Q: Which surface of the target does the binder cover?

A: The site spans a helix, neighbouring strands and loops on translation initiation factor IF-3 from the Parcubacteria group. All structures and binding effects here come from computation, not measurement.

Q: The target sequence is: MNPKTKINHQIRAKELRVLTDTGENYGVLSLSEALAKAQELGLDLIEISPNAEPPVAKIMDYGKFQYQQSKKLKEAKSRAHVTETKSLQVKIGTSEHDLELKAKNASKWLKEGHRVKINLFLVGRSKYAEMDFKKERLGRVLTLISEEYKIAGEPVKSPKGLTIILERAAKK

The starting minibinder is: SYYELFLIVIYYGLEANAWYDKSTINFMIEMSEDYLKYLKNKGIDDEELIAFIKEIIEKLKEKQ

Computed backbone of the complex, before any changes:
């Protein structure tokens, strides 16, 4: 949010595209015409887009404008704060109990709107070549996650195995 | 191997009924078909593995 919103006689632009709070468009007015219109309505002339050509101004009560901007900023900060990427690791030696705990954490994080990065490790003695029951367990965490999810993009090869990203599936 | 890791992710994603977009489905089909080609080129005749990969390809095609 930028702090120096100009109103009324603070506005220096010669012409402005003028809108009302209800979305009516008065077109391009001179500064004096725009000020006169705001005064006629008993409202303020607020320069909302100073970098537009011509700048855009809105006729509305300044107190109401400040309240709406504060509310929008608070909502944006809340959304930005919630979304993180959480990581977990799965190895061939991971027990069923530990897989269940990892899946529970992943489910919680997905429900909270986070992304979940899963690193599947195939290093050490378990690195050798064939599909067998030991390697089957690497993927079981995906079936144990209780929250609906999508696999975001293509799985990525890493030095020690494979990395996948899960995102919360859009719930309605 | 790299193919094995992809197969594990694909299989368990399908078991979990995870959501995929169309480009991801196509990528997974291509990787699975490349794995079959790799096995053929190496002379690996593991019938169970080949059948398993073919089953996964069919399941992926159902989601296209």
């Amino acid at each position: 949010m930028n702090p120096k919103t100009k109103i009324n006689h603070q506005i220096r632009a010669k012409e402005l595209r003028v809108l009302t709070d209800t979305g009516e468009n008065y077109g391009v007015l001179s500064l004096s015409e725009a000020l006169a219109k705001a005064q006629e309505l008993g409202l303020d002339l607020i320069e909302i887009s100073p970098n537009a050509e011509p700048p855009v101004a809105k006729i509305m009560d300044y107190g109401k404008f400040q309240y709406q901007q504060s509310k929008k900023l608070k909502e944006a900060k809340s959304r930005a704060h919630v979304t993180e990427t959480k990581s977990l690791q799965v190895k061939i030696g991971t027990s069923e109990h530990d897989l269940e705990l990892k899946a529970k954490n992943a489910s919680k994080w997905l429900k909270e709107g986070h992304r979940v990065k899963i690193n599947l490790f195939l290093v050490g003695r378990s690195k050798y070549a064939e599909m067998d029951f030991k390697k089957e367990r690497l993927g079981r965490v995906l079936t144990l996650i209780s929250e609906e999810y999508k696999i975001a993009g293509e799985p990525v090869k890493s030095p020690k195995g494979l990395t996948i990203i899960l995102e919360r599936a859009a719930k309605k | 191997s790299y193919y094995e890791l992809f197969l594990i992710v694909i299989y368990y994603g399908l078991e979990a009924n995870a959501w995929y977009d169309k480009s991801t489905i196509n990528f997974m089909i291509e990787m699975s078909e490349d794995y079959l080609k790799y096995l053929k080129n190496k002379g690996i005749d593991d019938e169970e593995l080949i059948a398993f990969i073919k089953e996964i390809i069919e399941k992926l095609k159902e989601k296209q």

How do I tell their residues apart?

A: Positions up to 64 belong to the three-helix binder, and all higher numbers here to the target. Each mutant is built on and compared with the reference, the best design so far. Initially that is the starting binder, which has no reliably predicted pose.

Q: Is F6D+Y12M+W19D+L39M, spanning helix 1, the following loop and helix 2, likely to hurt the interaction?

A: Yes, it is predicted to hurt. Neither design settles into a dependable pose, so contacts cannot explain why.

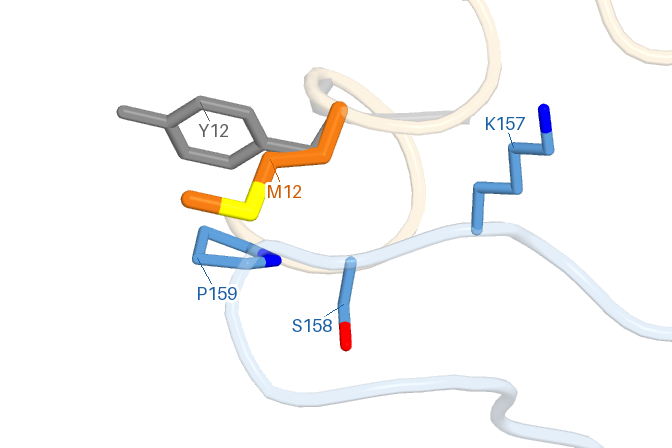
Y12M is shown with target Lys157, Ser158 and Pro159, the old side chain in gray, the new in orange and the target residues in blue. These views use one predicted model apiece and draw its polar contacts as dashes; a bond that most other predictions lack is treated as absent in the text.

Q: True or false: L7F+Y12M+W19E+D21E, in helix 1 and the loop, changes binding very little.

A: False; predicted binding improves, and this becomes the reference. Met12 rests against Gly139, Arg140 and Leu142. Glu19 touches Lys150 and forms backbone hydrogen bonds with the target strand at Tyr149 and Ile151, while Glu21 makes a salt bridge to Lys150. Phe7 has no consistent partner. Anchoring both helix and strand probably settles the pose, though no substitution earns the credit alone.

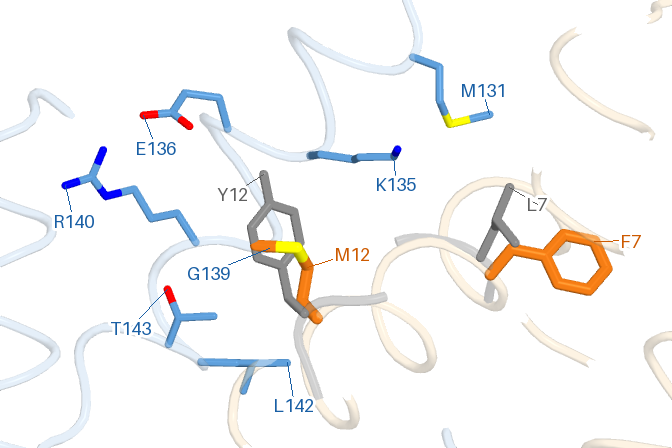
Y12M and L7F are shown with target Met131, Lys135, Gly139, Arg140 and Leu142.

Q: Thr24 in helix 2 only grazes Gly153 and Glu154. Is T24A favourable or unfavourable?

A: Strongly unfavourable in the prediction, which no longer places the binder reliably. Such faint contacts do not explain so large a loss.

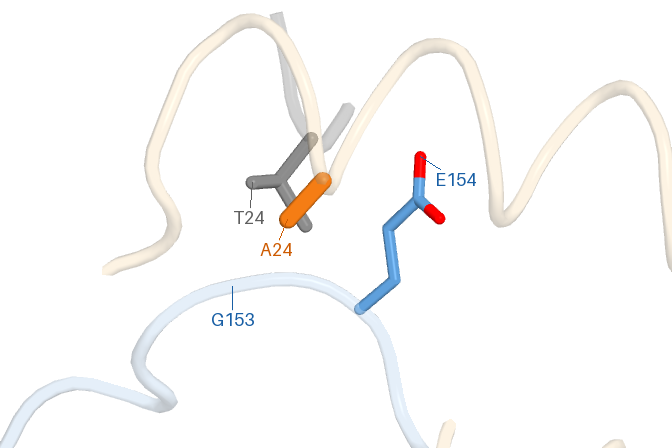
T24A is shown with target Gly153 and Glu154.

Q: Loop residue Tyr20 lies against Ile151. Does Y20F compromise binding?

A: No, it roughly matches the reference in the model and is not kept. Phe20 still meets Ile151, suggesting that this contact needs no hydroxyl. Met28 replaces Val9 against Pro155.

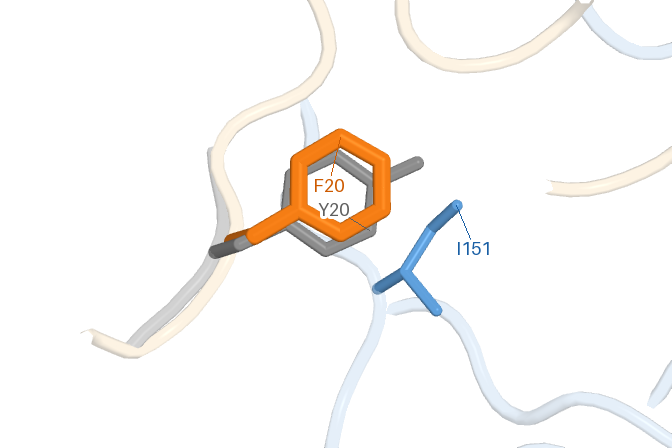
Y20F is shown with target Ile151.

Q: Tyr20 touches Ile151, and Phe27 in helix 2 touches Glu154. In helix 3, Leu49 brushes Met131, and Phe52 meets Met131 and Lys135. What does Y20F+F27Y+L49F+F52W do to binding strength?

A: Predicted strength falls sharply, leaving no clear pose. Y20F alone is neutral, so suspicion falls on the added bulk at the other positions.

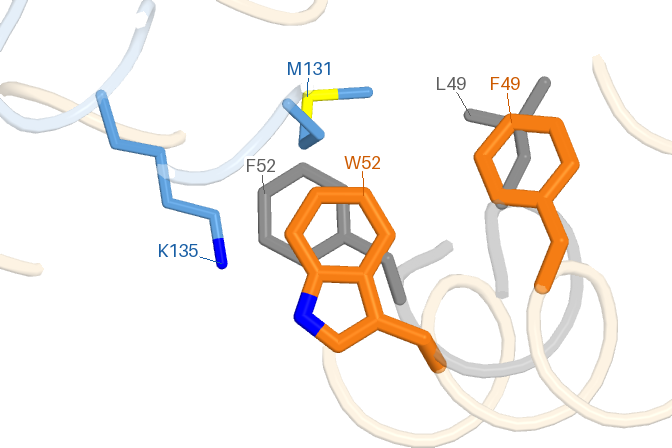
F52W and L49F are shown with target Met131 and Lys135.

Q: Phe6 in helix 1 sits against Pro155. Is F6V likely to hurt the interaction?

A: Yes, it is predicted to hurt badly, and the pose becomes uncertain. Valine may be too short to reach the proline, and its branching next to the backbone suits helices poorly.

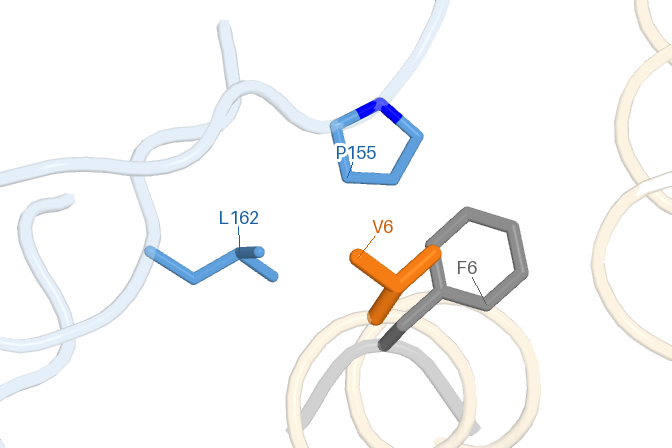
F6V is shown with target Pro155 and Leu162.

Q: In helix 1, Val9 contacts Pro155, Leu162 and Ile164, and Tyr11 contacts Lys135. Glu19 pairs with the target strand, and Thr24 skims Gly153 and Glu154. True or false: V9M+Y11Q+E19Y+T24L changes binding very little.

A: False; computed binding deteriorates greatly, with no settled placement. Methionine might crowd the hydrophobic patch that valine occupies, but its effect is not isolated.

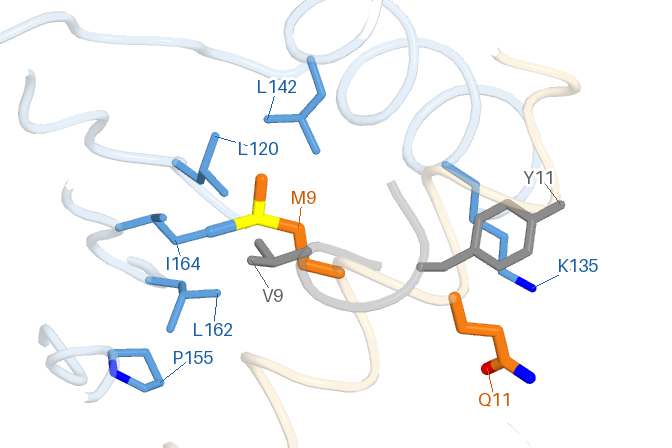
V9M and Y11Q are shown with target Lys135, Pro155, Leu162 and Ile164.

Q: Ile8 in helix 1 nestles among Met131, Lys134 and Lys135. State whether I8K is favourable or unfavourable.

A: Highly unfavourable, according to the prediction, and no dependable pose remains. The likely cause is trading hydrophobic packing for a positive charge beside the target's lysines.

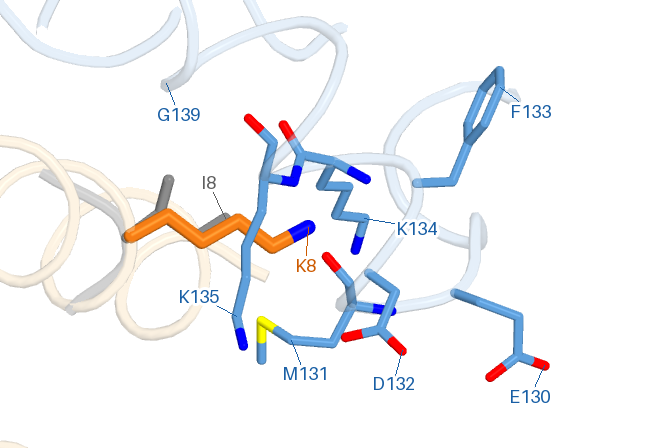
I8K is shown with target Met131, Lys134 and Lys135.

Q: Early in helix 1, Glu4 touches Met131 and forms a salt bridge with Lys134, while Leu5 meets Leu138, Gly161 and Leu162. Phe27 contacts Glu154, and Leu49 grazes Met131. Does E4R+L5R+F27A+L49R compromise binding?

A: Yes, severely in the model, leaving the pose unresolved. Arginines could repel Lys134 and put charge into a hydrophobic patch, though the blame cannot be divided.

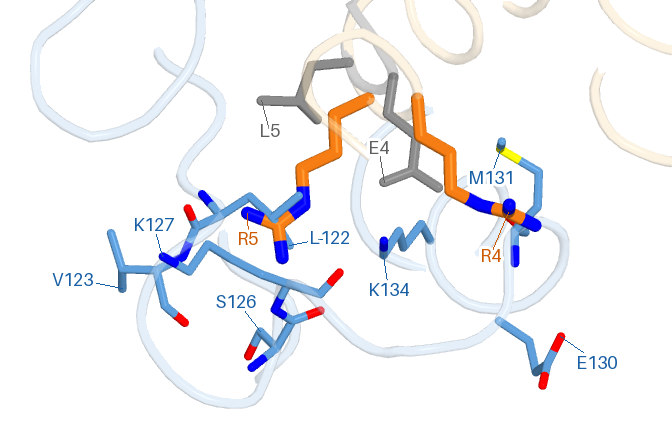
L5R and E4R are shown with target Leu122, Lys127, Met131 and Lys134.

Q: Tyr2 in helix 1 lies against Lys157 and Leu162, Phe6 against Pro155, Glu19 along the target strand, and Phe52 against Met131 and Lys135. How does Y2F+F6A+E19D+F52E affect binding strength?

A: Expected strength drops steeply, with no trustworthy pose. Shortening Phe6 is a plausible cause, given F6V, but the other substitutions may contribute.

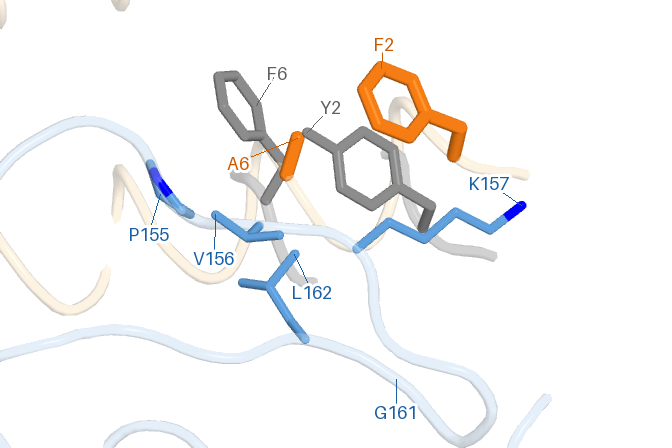
Y2F and F6A are shown with target Pro155, Lys157 and Leu162.

Q: Tyr11 and Phe52 both touch Lys135, with Phe52 also on Met131. Met28 in helix 2 lacks a steady partner, and Glu48 in helix 3 sits near Glu130 and Asp132. Is Y11E+M28F+E48K+F52E likely to hurt?

A: No, it is predicted to help, and all four substitutions enter the reference. Glu11 and Glu52 form salt bridges with Lys135, Lys48 forms one with Asp132, and Phe28 reaches Pro155. Elsewhere, Phe6 gains Lys157 and Leu162, while Val9 loses Pro155 and Leu162. Better charge matching probably contributes, since repulsion at position 48 turns into attraction.

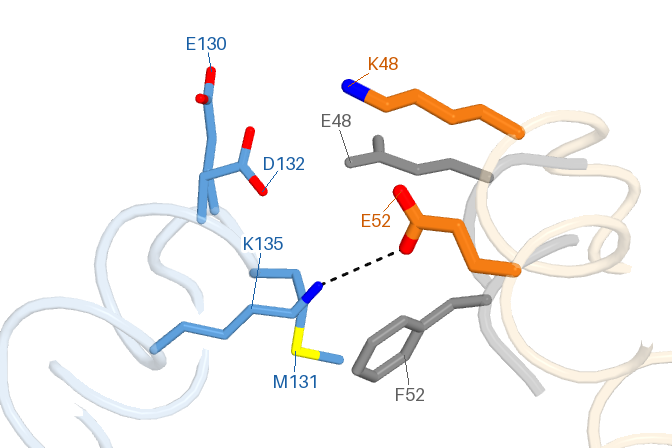
F52E and E48K are shown with target Glu130, Met131, Asp132 and Lys135.

Q: Phe6 now meets Pro155, Lys157 and Leu162. Ala16 in helix 1 touches Thr143, loop residue Ala18 touches Tyr149 and Ile151, and Leu49 brushes Met131. True or false: F6I+A16S+A18Y+L49Y changes binding very little.

A: False; modelled binding is far poorer, and the placement becomes unreliable. Tyrosine may not fit in place of Ala18, and isoleucine branches like valine, but neither cause is isolated.

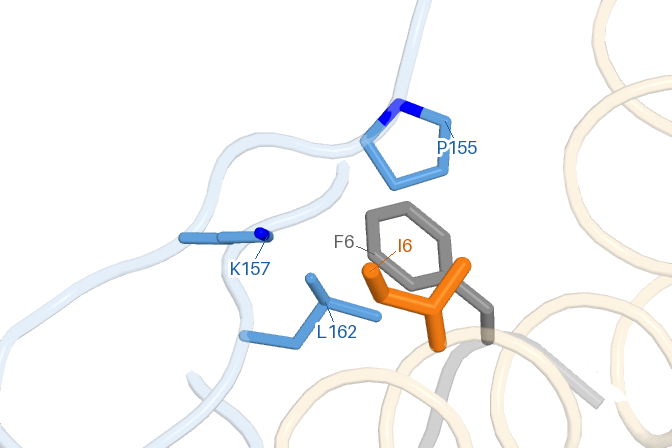
F6I is shown with target Pro155, Lys157 and Leu162.

Q: Phe6 has those same partners, Glu11 pairs with Lys135, and Thr24 now hydrogen-bonds to the Gly153 backbone. Is F6L+E11Y+T24I favourable or unfavourable?

A: Favourable in the prediction, making this the reference. Leu6 keeps Pro155, Tyr11 leans on Lys135 without the salt bridge, and Ile24 meets Ile151, Gly153 and Glu154. Phe7 also engages Met131 and Lys135. The added packing may outweigh the lost polar bonds, and leucine may preserve reach that valine lacks.

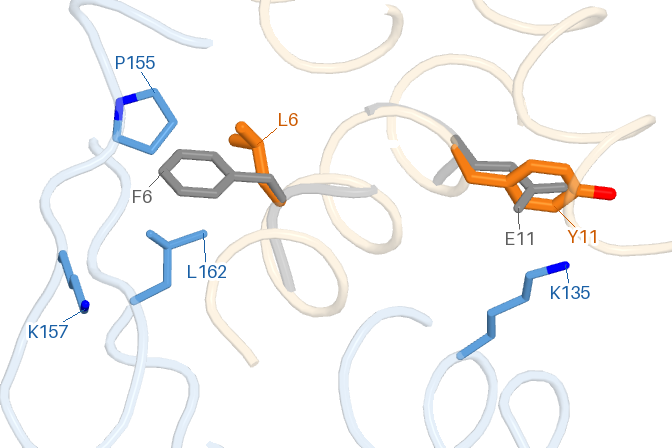
F6L and E11Y are shown with target Lys135, Pro155, Lys157 and Leu162.

Q: Tyr20 still rests on Ile151. Does Y20F compromise binding relative to this reference?

A: No, here it is a predicted improvement and is kept. Phe20 stays on Ile151, Phe28 joins it there, and Leu6 gains Leu162. Removing the hydroxyl perhaps pays off now because Ile24 and Phe28 make the surroundings more hydrophobic.

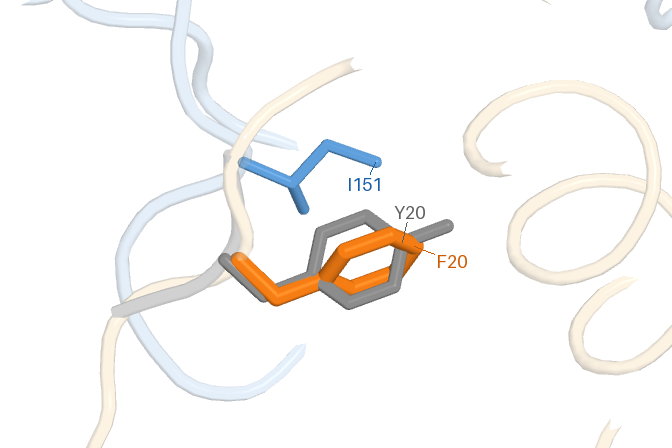
Y20F is shown with target Ile151.

Q: Tyr11 contacts Lys135, and Gly13 in helix 1 skims Leu142 and Ile151. Phe20 and Ile24 meet Ile151, with Ile24 also on Gly153. Identify the impact of Y11Q+G13M+F20L+I24T.

A: Predicted binding strength decreases. Gln11 keeps Lys135, and Met13 reaches Tyr149 and Ile151, but Leu20, Thr24 and Phe7 lose steady contact. The methionine apparently cannot make up for the lost packing.

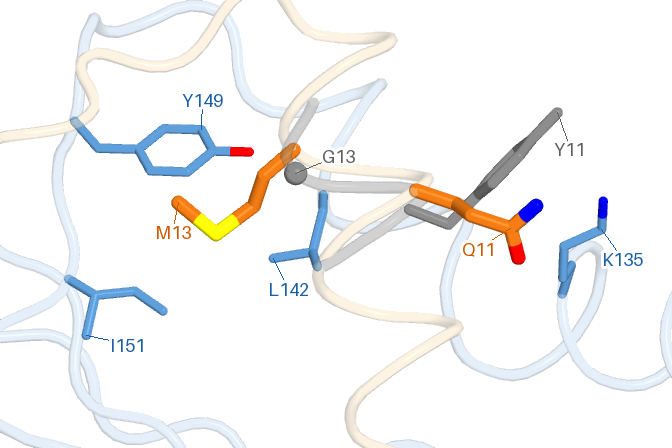
G13M and Y11Q are shown with target Lys135, Leu142, Tyr149 and Ile151.

Q: Tyr2 touches Lys157 and Leu162, Glu19 pairs with the target strand, Ile24 meets Ile151 and Gly153, and Glu30 in helix 2 has no regular partner. Is Y2N+E19D+I24A+E30R likely to hurt?

A: No, the predicted interaction stays about the same, and the reference stands. Asn2 retains Lys157, Ala24 retains Gly153, and Arg30 remains unengaged. Asp19 preserves the strand hydrogen bonds, presumably because they use the backbone. Alanine at position 24 is tolerated here, unlike earlier, so its effect seems to depend on context.

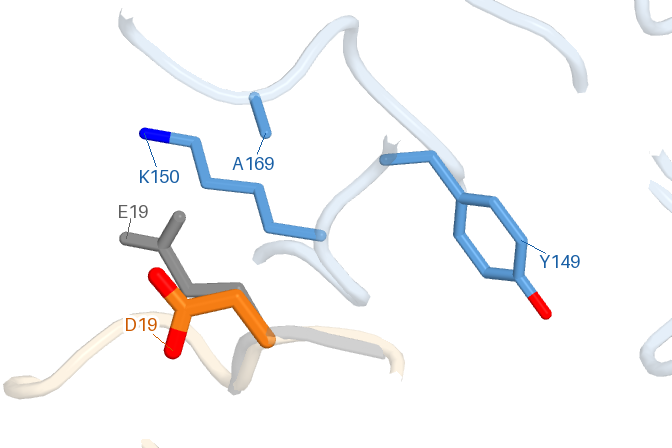
E19D is shown with target Tyr149, Lys150 and Ala169.

Q: Tyr2 and Ile24 have the same partners as before, Glu15 in helix 1 touches Thr143, and Tyr35 in helix 2 grazes Met131. True or false: Y2W+E15K+I24T+Y35M changes binding very little.

A: False; computed binding deteriorates. Trp2 and Lys15 keep the old contacts, while Thr24 hydrogen-bonds to the Gly153 backbone but leaves Ile151. Positions 35 and 49 lose touch with Met131. Reduced hydrophobic packing may be responsible.

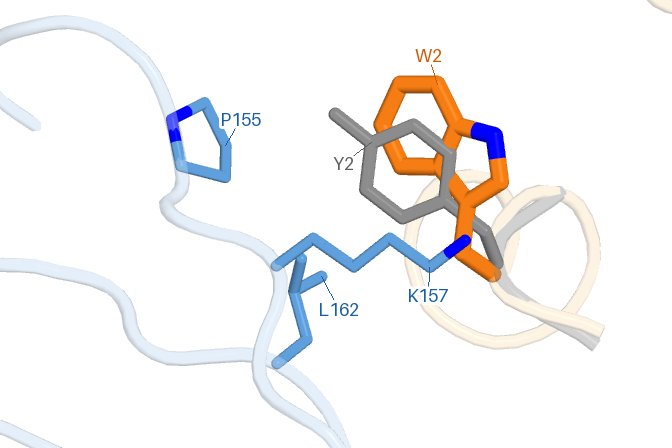
Y2W is shown with target Pro155, Lys157 and Leu162.

Q: Which design is best overall?

A: The reference that takes up Y20F, which is predicted to bind far better than the start. It carries F6L+L7F+Y12M+W19E+Y20F+D21E+T24I+M28F+E48K+F52E and has a confidently modelled interface.

Its sequence is: SYYELLFIVIYMGLEANAEFEKSIINFFIEMSEDYLKYLKNKGIDDEKLIAEIKEIIEKLKEKQ

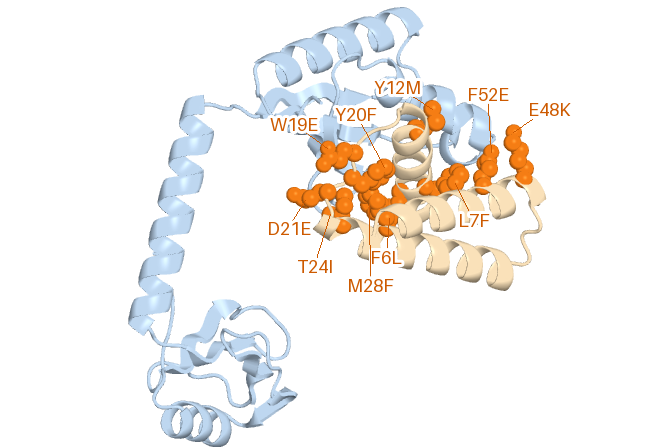
The final complex is shown with the target in pale blue, the binder in pale orange and side chains that differ from the start as orange spheres.

Q: What does this target want from a binder?

A: The predictions favour a hydrophobic face on helix 1. Leu5, Leu6 and Val9 cover the patch around Pro155, Leu162 and Ile164, while Phe7, Ile8 and Met12 lie along the target helix. They also favour a loop whose backbone pairs with the target strand through positions 19 and 21, with nonpolar Phe20, Ile24 and Phe28 gathered around Ile151. Charges should complement the target's, as Glu4 does with Lys134, Lys48 with Asp132 and Glu52 with Lys135.

The clearest predicted liabilities are lysine at position 8 and valine at position 6, where leucine or phenylalanine serves. Arginines at positions 4 and 5, and extra bulk at 9, 18 or 49, also look risky, though that evidence comes only from combined substitutions. Choices at positions 20 and 24 are best judged together with their neighbours.